Biochemist: The target is PaaJ, a phenylacetate-CoA oxygenase subunit from Bacillales: METQIKVEEVWETLKQVKDPELPTVSIVEMGMVKDVRCHGQAVEVEIIPTFVGCPALELIKKDVVQHLKALFPEEQIKVRFVLDIPWTSDRISEEGRENLKKMGIAPPPREYQAGQKWIVKCPYCHSPKTVMENLFGPTACRSILYCTKCKNPFEAIKPV
The starting minibinder has 94 residues: SPPMSLRDVIEHIVVDFARISPGITEEDARELLEVLLKIAENTKDLDELMEKIKQESLKVIKKNYPDVKVDEEGLTRWIKHFFDIYERSKEENN

Modelled complex:
Amino acid sequence: METQIKVEEVWETLKQVKDPELPTVSIVEMGMVKDVRCHGQAVEVEIIPTFVGCPALELIKKDVVQHLKALFPEEQIKVRFVLDIPWTSDRISEEGRENLKKMGIAPPPREYQAGQKWIVKCPYCHSPKTVMENLFGPTACRSILYCTKCKNPFEAIKPV
Amino acid sequence: SPPMSLRDVIEHIVVDFARISPGITEEDARELLEVLLKIAENTKDLDELMEKIKQESLKVIKKNYPDVKVDEEGLTRWIKHFFDIYERSKEENN
């Protein structure tokens, strides 16, 4: 009766799972999905959290399960957080970066190295003439900045 | 797998610290780690330990961002989440 579900279909479903704090950006776009494995009627999804202390992790797990219930029996869905592999900001896809800018959130620079100065460009006008107003935004992973060129406040995701 | 040790928690805090304070050097991170491990060895009360971790973290942040506002309540919440994970690790480990 039940058909075998292809891994590609699981990945497509996961693109509908949004970060609760970044509603236009999926967990796939954020590079959080490490691996997907299917075994008959069972599925295992491995997720690298963007921050170990992120309070949204249980919400993400619940949302993944809710979406995958359309494909698998709930008891056969396993979601695991991988805590020993650090998420890096280079994992954010180009589509994710564009979606962040649409929200007024500056995406992190690529290939950031520890100790480099963090230069933030305005997500609206692309000017580097930005001033950091608060190291912490709504969460520890974001900062609050102001663009002195276009006079817009914005948030930025910290590189790692 | 074994439950997280207190040392593991401190190491995770320092690793993730670069994510909340971009521009921290490797040397600053190593020095912070050494200080925090000594504090952990000498502090038995968990609330007191978290406060000391916050204060040492703020010193490094203020060195790199001297003119930038820092939400200390946000930093407290961030540190607490690591210790919540630590506590859960002890309860749920196989």
Where do they meet?

Structural biologist: Mostly on target loops. Binder helices 1 and 4 lie against the target's T50 to P55. The binder loop after helix 1 reaches the target's Y112, G115, W118 and K158, while the loop after helix 3 follows its M132 to F136. All structures and outcomes here are computed, not measured.

Biochemist: What comes of R to A at position 19 with K to H at position 69?

Structural biologist: Predicted affinity is essentially unchanged, so the starting design remains the current lead. A19 cannot make arginine's hydrogen bond to the target's T50 backbone, but still touches V160. H69 loses contact with the target's N134 while keeping the main-chain bond to L135. Neither original side chain looks essential at this stage.

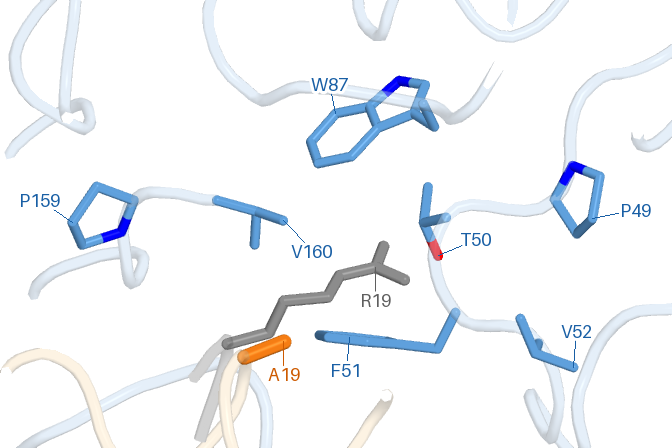
R to A at position 19 near target T50, W87 and V160, with the old side chain gray, the new one orange and target residues blue. Dashes in these pictures mark polar contacts in a single prediction; the description keeps to bonds found in a majority of the models.

Biochemist: And K to R at position 69 with H to N at position 81?

Structural biologist: Predicted affinity rises, making this the current lead. R69 keeps lysine's contacts and adds a main-chain bond to the target's E133. In helix 4, the smaller N81 still rests on the target's G53, but without histidine's hydrogen bond or its contact with P55. Either mutation could be responsible.

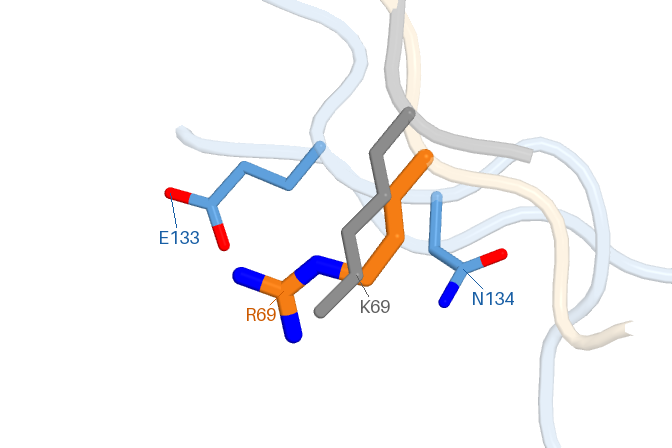
K to R at position 69, with target E133 and N134.

Biochemist: What about D to T at both positions 16 and 71?

Structural biologist: The modelled interface deteriorates sharply, and no reliable binding arrangement emerges. D16 lay against the target's F51 and hydrogen-bonded to the backbone of V52 and G53, whereas D71 only grazed N134 and F136. That makes position 16 the likelier culprit, since threonine cannot reproduce a carboxylate's reach and geometry.

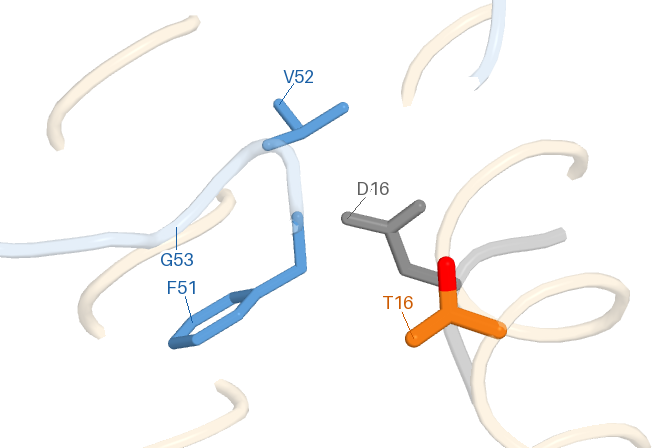
D to T at position 16, with target F51, V52 and G53.

Biochemist: Take L to F at position 46 with G to K at position 74.

Structural biologist: Predicted affinity increases, and both mutations join the current lead. Position 46, in helix 3, has no consistent target contact either way. In helix 4, G74 hardly reached the target's F136, but K74 lies against that ring and hydrogen-bonds to the G137 backbone. Lysine's long, greasy stem and polar tip plausibly suit this spot, though F46 may contribute indirectly.

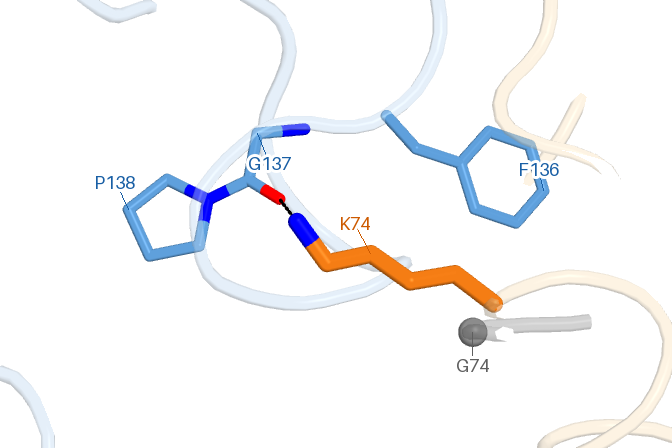
G to K at position 74, with target F136, G137 and P138.

Biochemist: How does L to H at position 75 fare?

Structural biologist: Predicted affinity falls. Both side chains touch the target's F136, and the binder even gains contacts elsewhere, through N81 and F82. Since this is the only mutation, I infer that a polar imidazole is a poorer neighbor for that hydrophobic ring than leucine is.

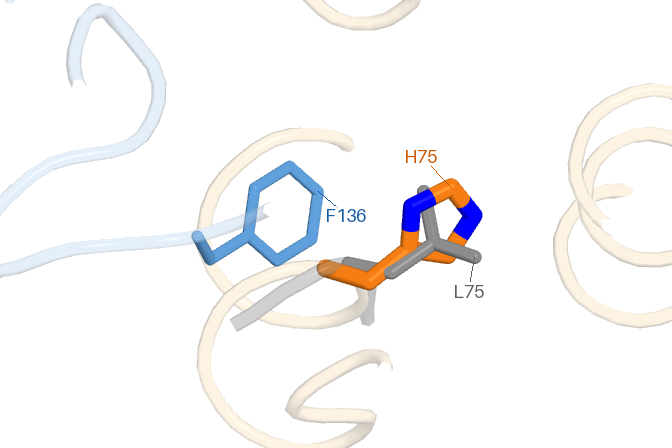
L to H at position 75, with target F136.

Biochemist: And I to M at position 20 with G to Q at position 23?

Structural biologist: The modelled interface deteriorates. M20 keeps isoleucine's contacts with the target's F136, A140 and K158. Q23 trades glycine's backbone bond to the target's Y112 for contacts with K117 and W118, while binder V70 and K74 lose some packing. Glycine may permit a loop shape that glutamine disfavors, but the two mutations aren't separated.

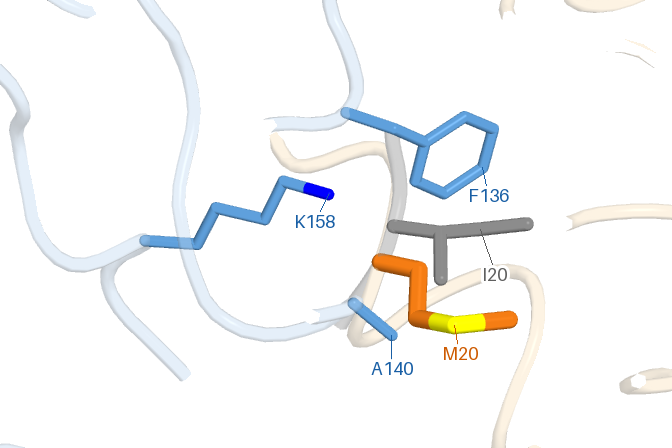
I to M at position 20, with target F136, A140 and K158.

Biochemist: What happens with L to P at position 75 and W to Y at position 78?

Structural biologist: Predicted affinity decreases. P75 still meets the target's F136, and Y78 adds F51, G53 and C54 to tryptophan's contact with A140. Proline lacks the amide hydrogen used in helical bonding, so it may strain helix 4 enough to outweigh that broader contact, though tyrosine could share the blame.

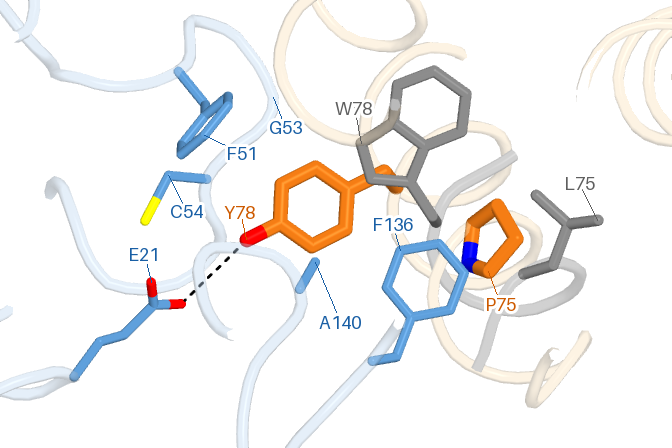
W to Y at position 78 and L to P at position 75, with target F51, G53, C54, F136 and A140.

Biochemist: Consider H to M at position 12 with A to G at position 18.

Structural biologist: The modelled interface improves, giving a new current lead. The contacts don't really explain it. In helix 1, M12 touches the target's V52 less than histidine did, and position 18 only brushes P159 either way. Binder K74 does gain packing against the target's G137, perhaps through a small shift in fit.

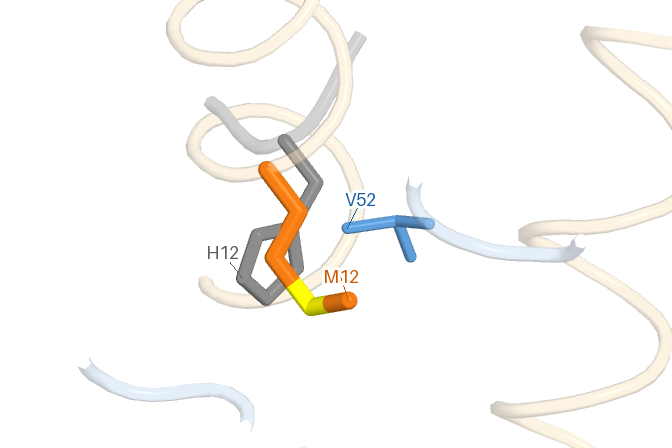
H to M at position 12, with target V52.

Biochemist: What of I to V at position 20 with K to R at position 74?

Structural biologist: Here predicted affinity falls. The shorter V20 still touches the target's F136, but its backbone bond to K158 is gone. R74 hydrogen-bonds to the backbone of the target's G137 and P138, while losing lysine's packing on G137. Valine may underfill its space, although arginine isn't cleared.

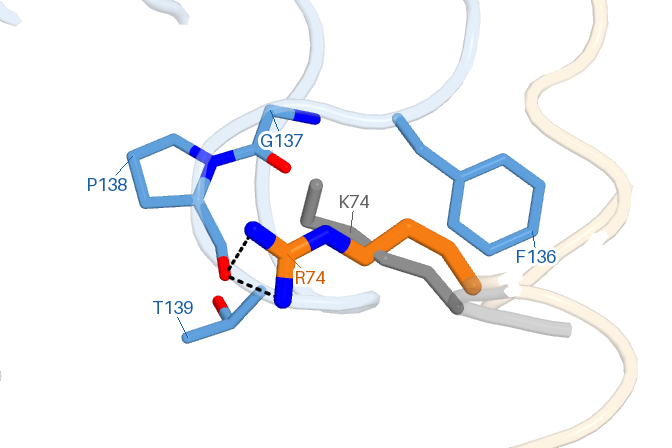
K to R at position 74, with target F136, G137, P138 and T139.

Biochemist: And I to L at position 20 with G to P at position 23?

Structural biologist: Predicted affinity falls steeply, and the binder can no longer be placed with confidence. I20 had contacted the target's F136 and K158, and the G23 backbone had bonded to Y112. Leucine is a conservative change, whereas proline replaces the most flexible residue with the most constrained, so I suspect a distorted loop.

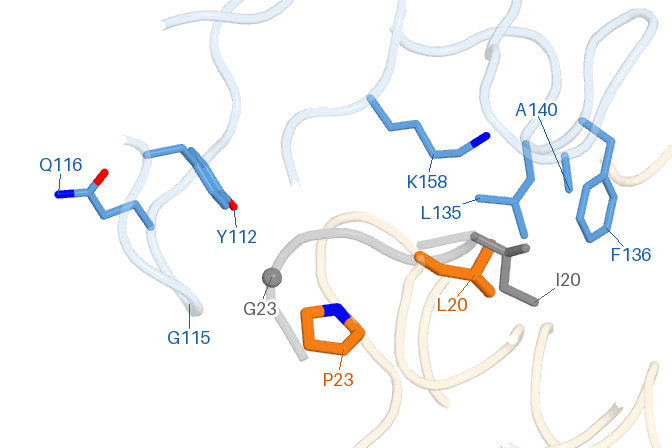
I to L at position 20 and G to P at position 23, with target Y112, G115, F136 and K158.

Biochemist: How about R to K at position 19 with K to R at position 63?

Structural biologist: The modelled interface holds about level, and the current lead stands. K19 preserves the bond to the target's T50 backbone and the contact with V160, losing only F51. Position 63, in helix 3, makes no lasting target contact with either residue. Both mutations conserve charge and seem tolerated here.

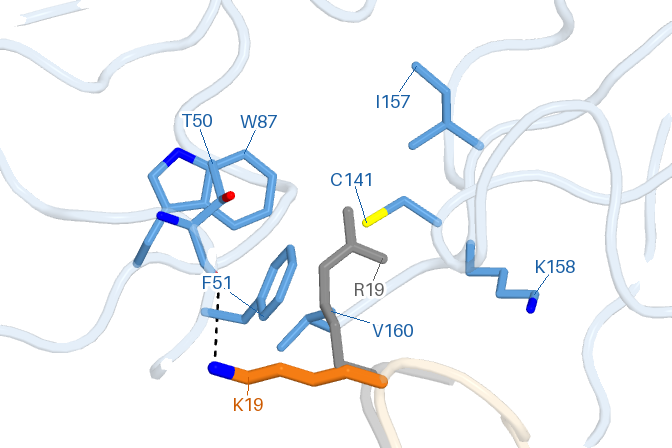
R to K at position 19, with target T50, F51 and V160.

Biochemist: What does I to N at position 85 do?

Structural biologist: Predicted affinity rises, and N85 enters the current lead. Isoleucine simply rested against the target's V52 and G53. Asparagine hydrogen-bonds to the backbone of V52 and C54 and touches L57, while binder D16 gains a bond to the target's G53. This mutation stands alone, and it suggests that the loop's exposed backbone favors a polar partner here.

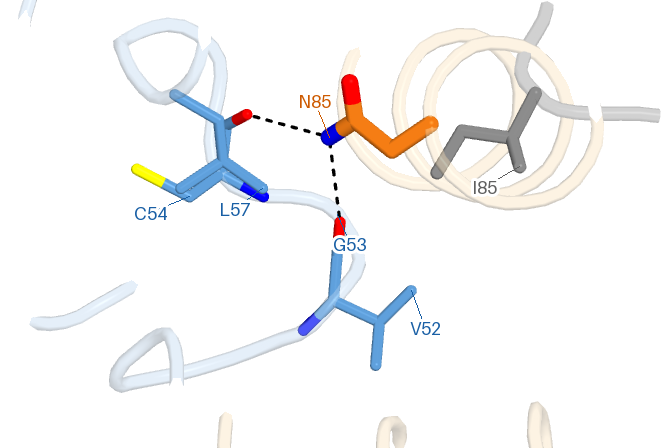
I to N at position 85, with target V52, G53, C54 and L57.

Biochemist: And R to K at both positions 19 and 69?

Structural biologist: This time predicted affinity decreases. K69 keeps all of arginine's contacts. In the current lead, however, R19 bonds to the backbone of the target's T50 and K158 and packs against W87; K19 loses K158 and W87. Binder D16 and I20 shed contacts too. Arginine at 19 may matter more now that it is more engaged, though position 69 could contribute.

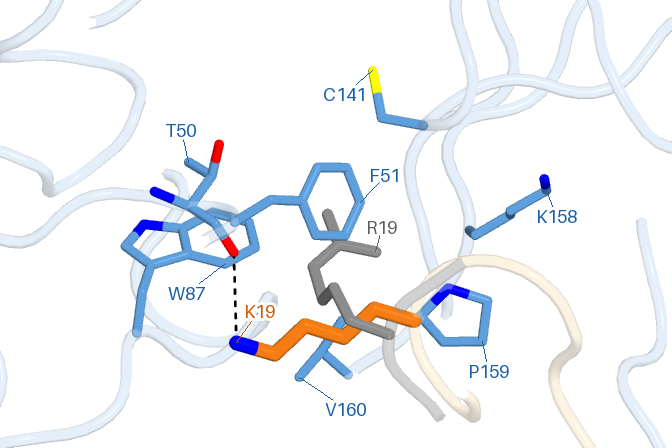
R to K at position 19, with target T50, F51, W87, K158 and V160.

Biochemist: Take I to L at position 24 with L to I at position 75.

Structural biologist: The modelled interface improves, so this becomes the current lead. L24 retains the main-chain bond to the target's G115, and I75 still packs against F136. No new contact accounts for the gain. Both mutations keep size and hydrophobicity while moving a branch point, so subtler packing may be involved.

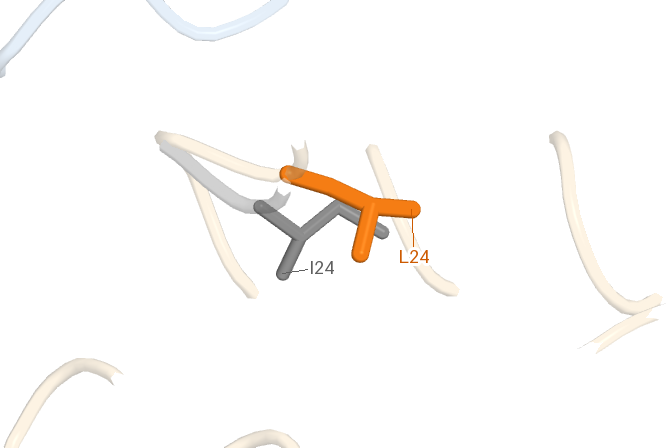
I to L at position 24, with no target residue near enough to be drawn.

Biochemist: What about I to L at position 20 with V to W at position 70?

Structural biologist: Predicted affinity barely moves, and neither mutation is kept. L20 loses the target's F136 but retains F51, A140 and the backbone bond to K158. W70 touches the target's L135 and F136, just as valine did. Leucine can be accommodated at 20, which points further toward P23 as the trouble in the earlier pairing.

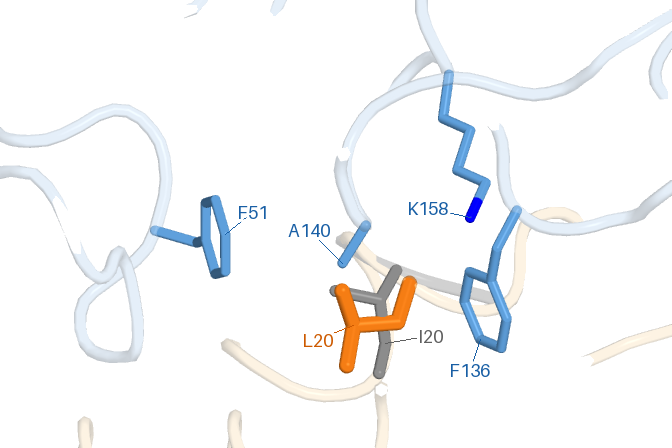
I to L at position 20, with target F51, F136, A140 and K158.

Biochemist: And S to L at position 21 with P to F at position 22?

Structural biologist: Predicted affinity decreases greatly. L21, like serine, only skims the target. F22 keeps proline's contacts with the target's W118 and P159, trading K158 for Y112. Nearby, binder G23 loses its bond to the target's Y112, and R19 its bond to T50. Bulkier side chains probably reshape this short loop, at its neighbors' expense.

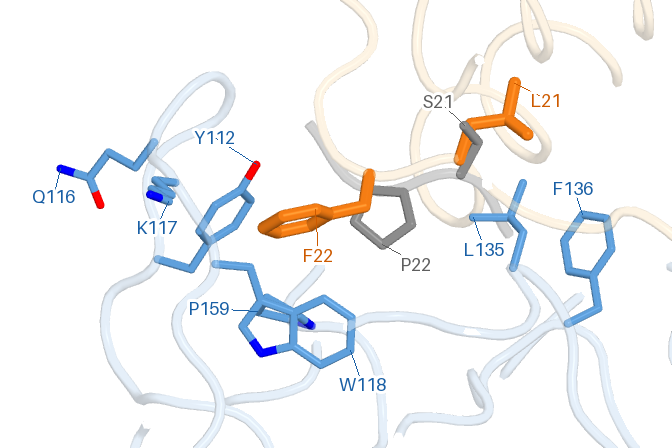
P to F at position 22 and S to L at position 21, with target Y112, W118, L135, F136 and P159.

Biochemist: What comes of I to K at position 75 with N to T at position 81?

Structural biologist: The modelled interface deteriorates badly. K75 still touches the target's F136, but brings a charge where histidine was already unfavorable. T81 packs along the target's G53 to P55, yet lacks the bond that N81 makes to the G53 backbone in the current lead. Both changes could be costly.

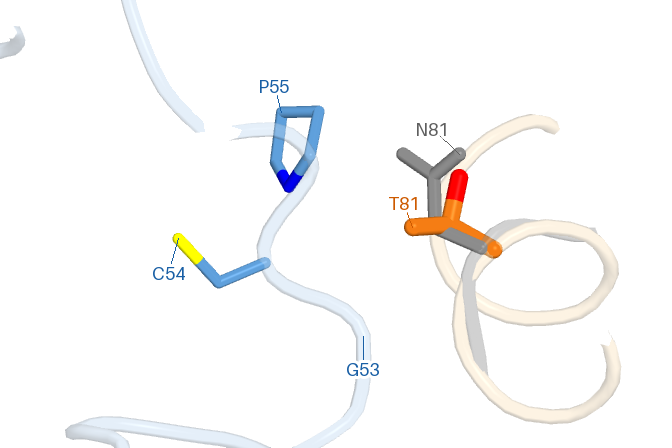
N to T at position 81, with target G53, C54 and P55.

Biochemist: And D to N at position 16 with N to E at position 93?

Structural biologist: Predicted affinity falls. D16 packed against the target's F51 and V52 and bonded to the V52 and G53 backbone; N16 scarcely reaches V52. Position 93 merely loses a glancing contact with the target's R80. A carboxylate is well suited to accepting bonds from backbone amides, which could explain why designs with either threonine or asparagine at 16 suffer.

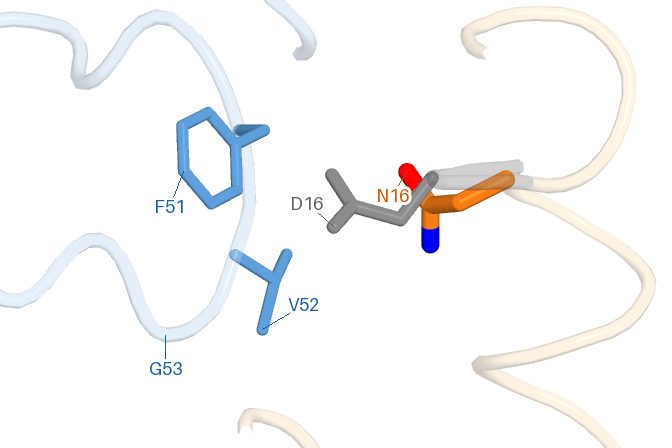
D to N at position 16, with target F51, V52 and G53.

Biochemist: Which design comes out best overall?

Structural biologist: The one carrying M12, G18, L24, F46, R69, K74, I75, N81 and N85. Its predicted affinity is far above that of the start, and its interface is modelled with confidence.
Its sequence is: SPPMSLRDVIEMIVVDFGRISPGLTEEDARELLEVLLKIAENTKDFDELMEKIKQESLKVIKKNYPDVRVDEEKITRWIKNFFDNYERSKEENN

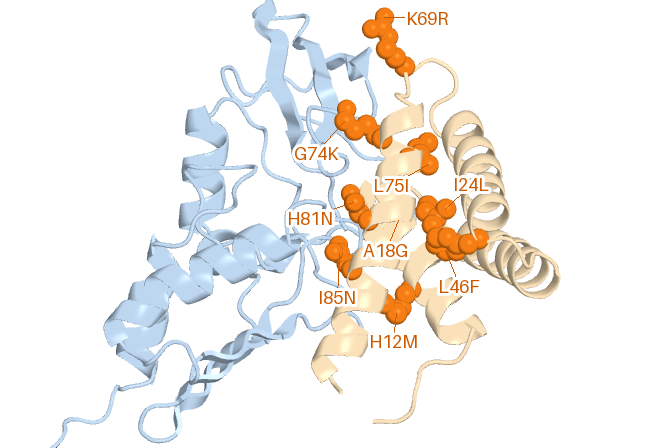
The whole final complex, with the target pale blue, the binder pale orange and side chains that differ from the start as orange spheres.

Biochemist: So what does this target want from a binder?

Structural biologist: The predictions favor short polar side chains facing the backbone of the target's V52 to C54: aspartate at binder position 16 and asparagine at 81 and 85, with 85 the best established. Arginine at 19 bridges the target's T50 and K158, although it was dispensable early on.

Around the target's L135 and F136, they favor hydrophobic binder residues: isoleucine or leucine at 20 and 75, supported by I61, Y65, V68 and V70. Binder K74 adds packing and a bond to the target's G137, while position 69 bonds to L135 through its main chain. Binder R88 and E92 form salt bridges with the target's E58 and K61, but are never varied.

The predictions also favor keeping the binder's compact S21, P22 and G23 loop beside the target's Y112 and W118. They argue against bulk in that loop, proline at 23, polar residues or proline at 75, and replacing D16, though most of those warnings come from paired mutations.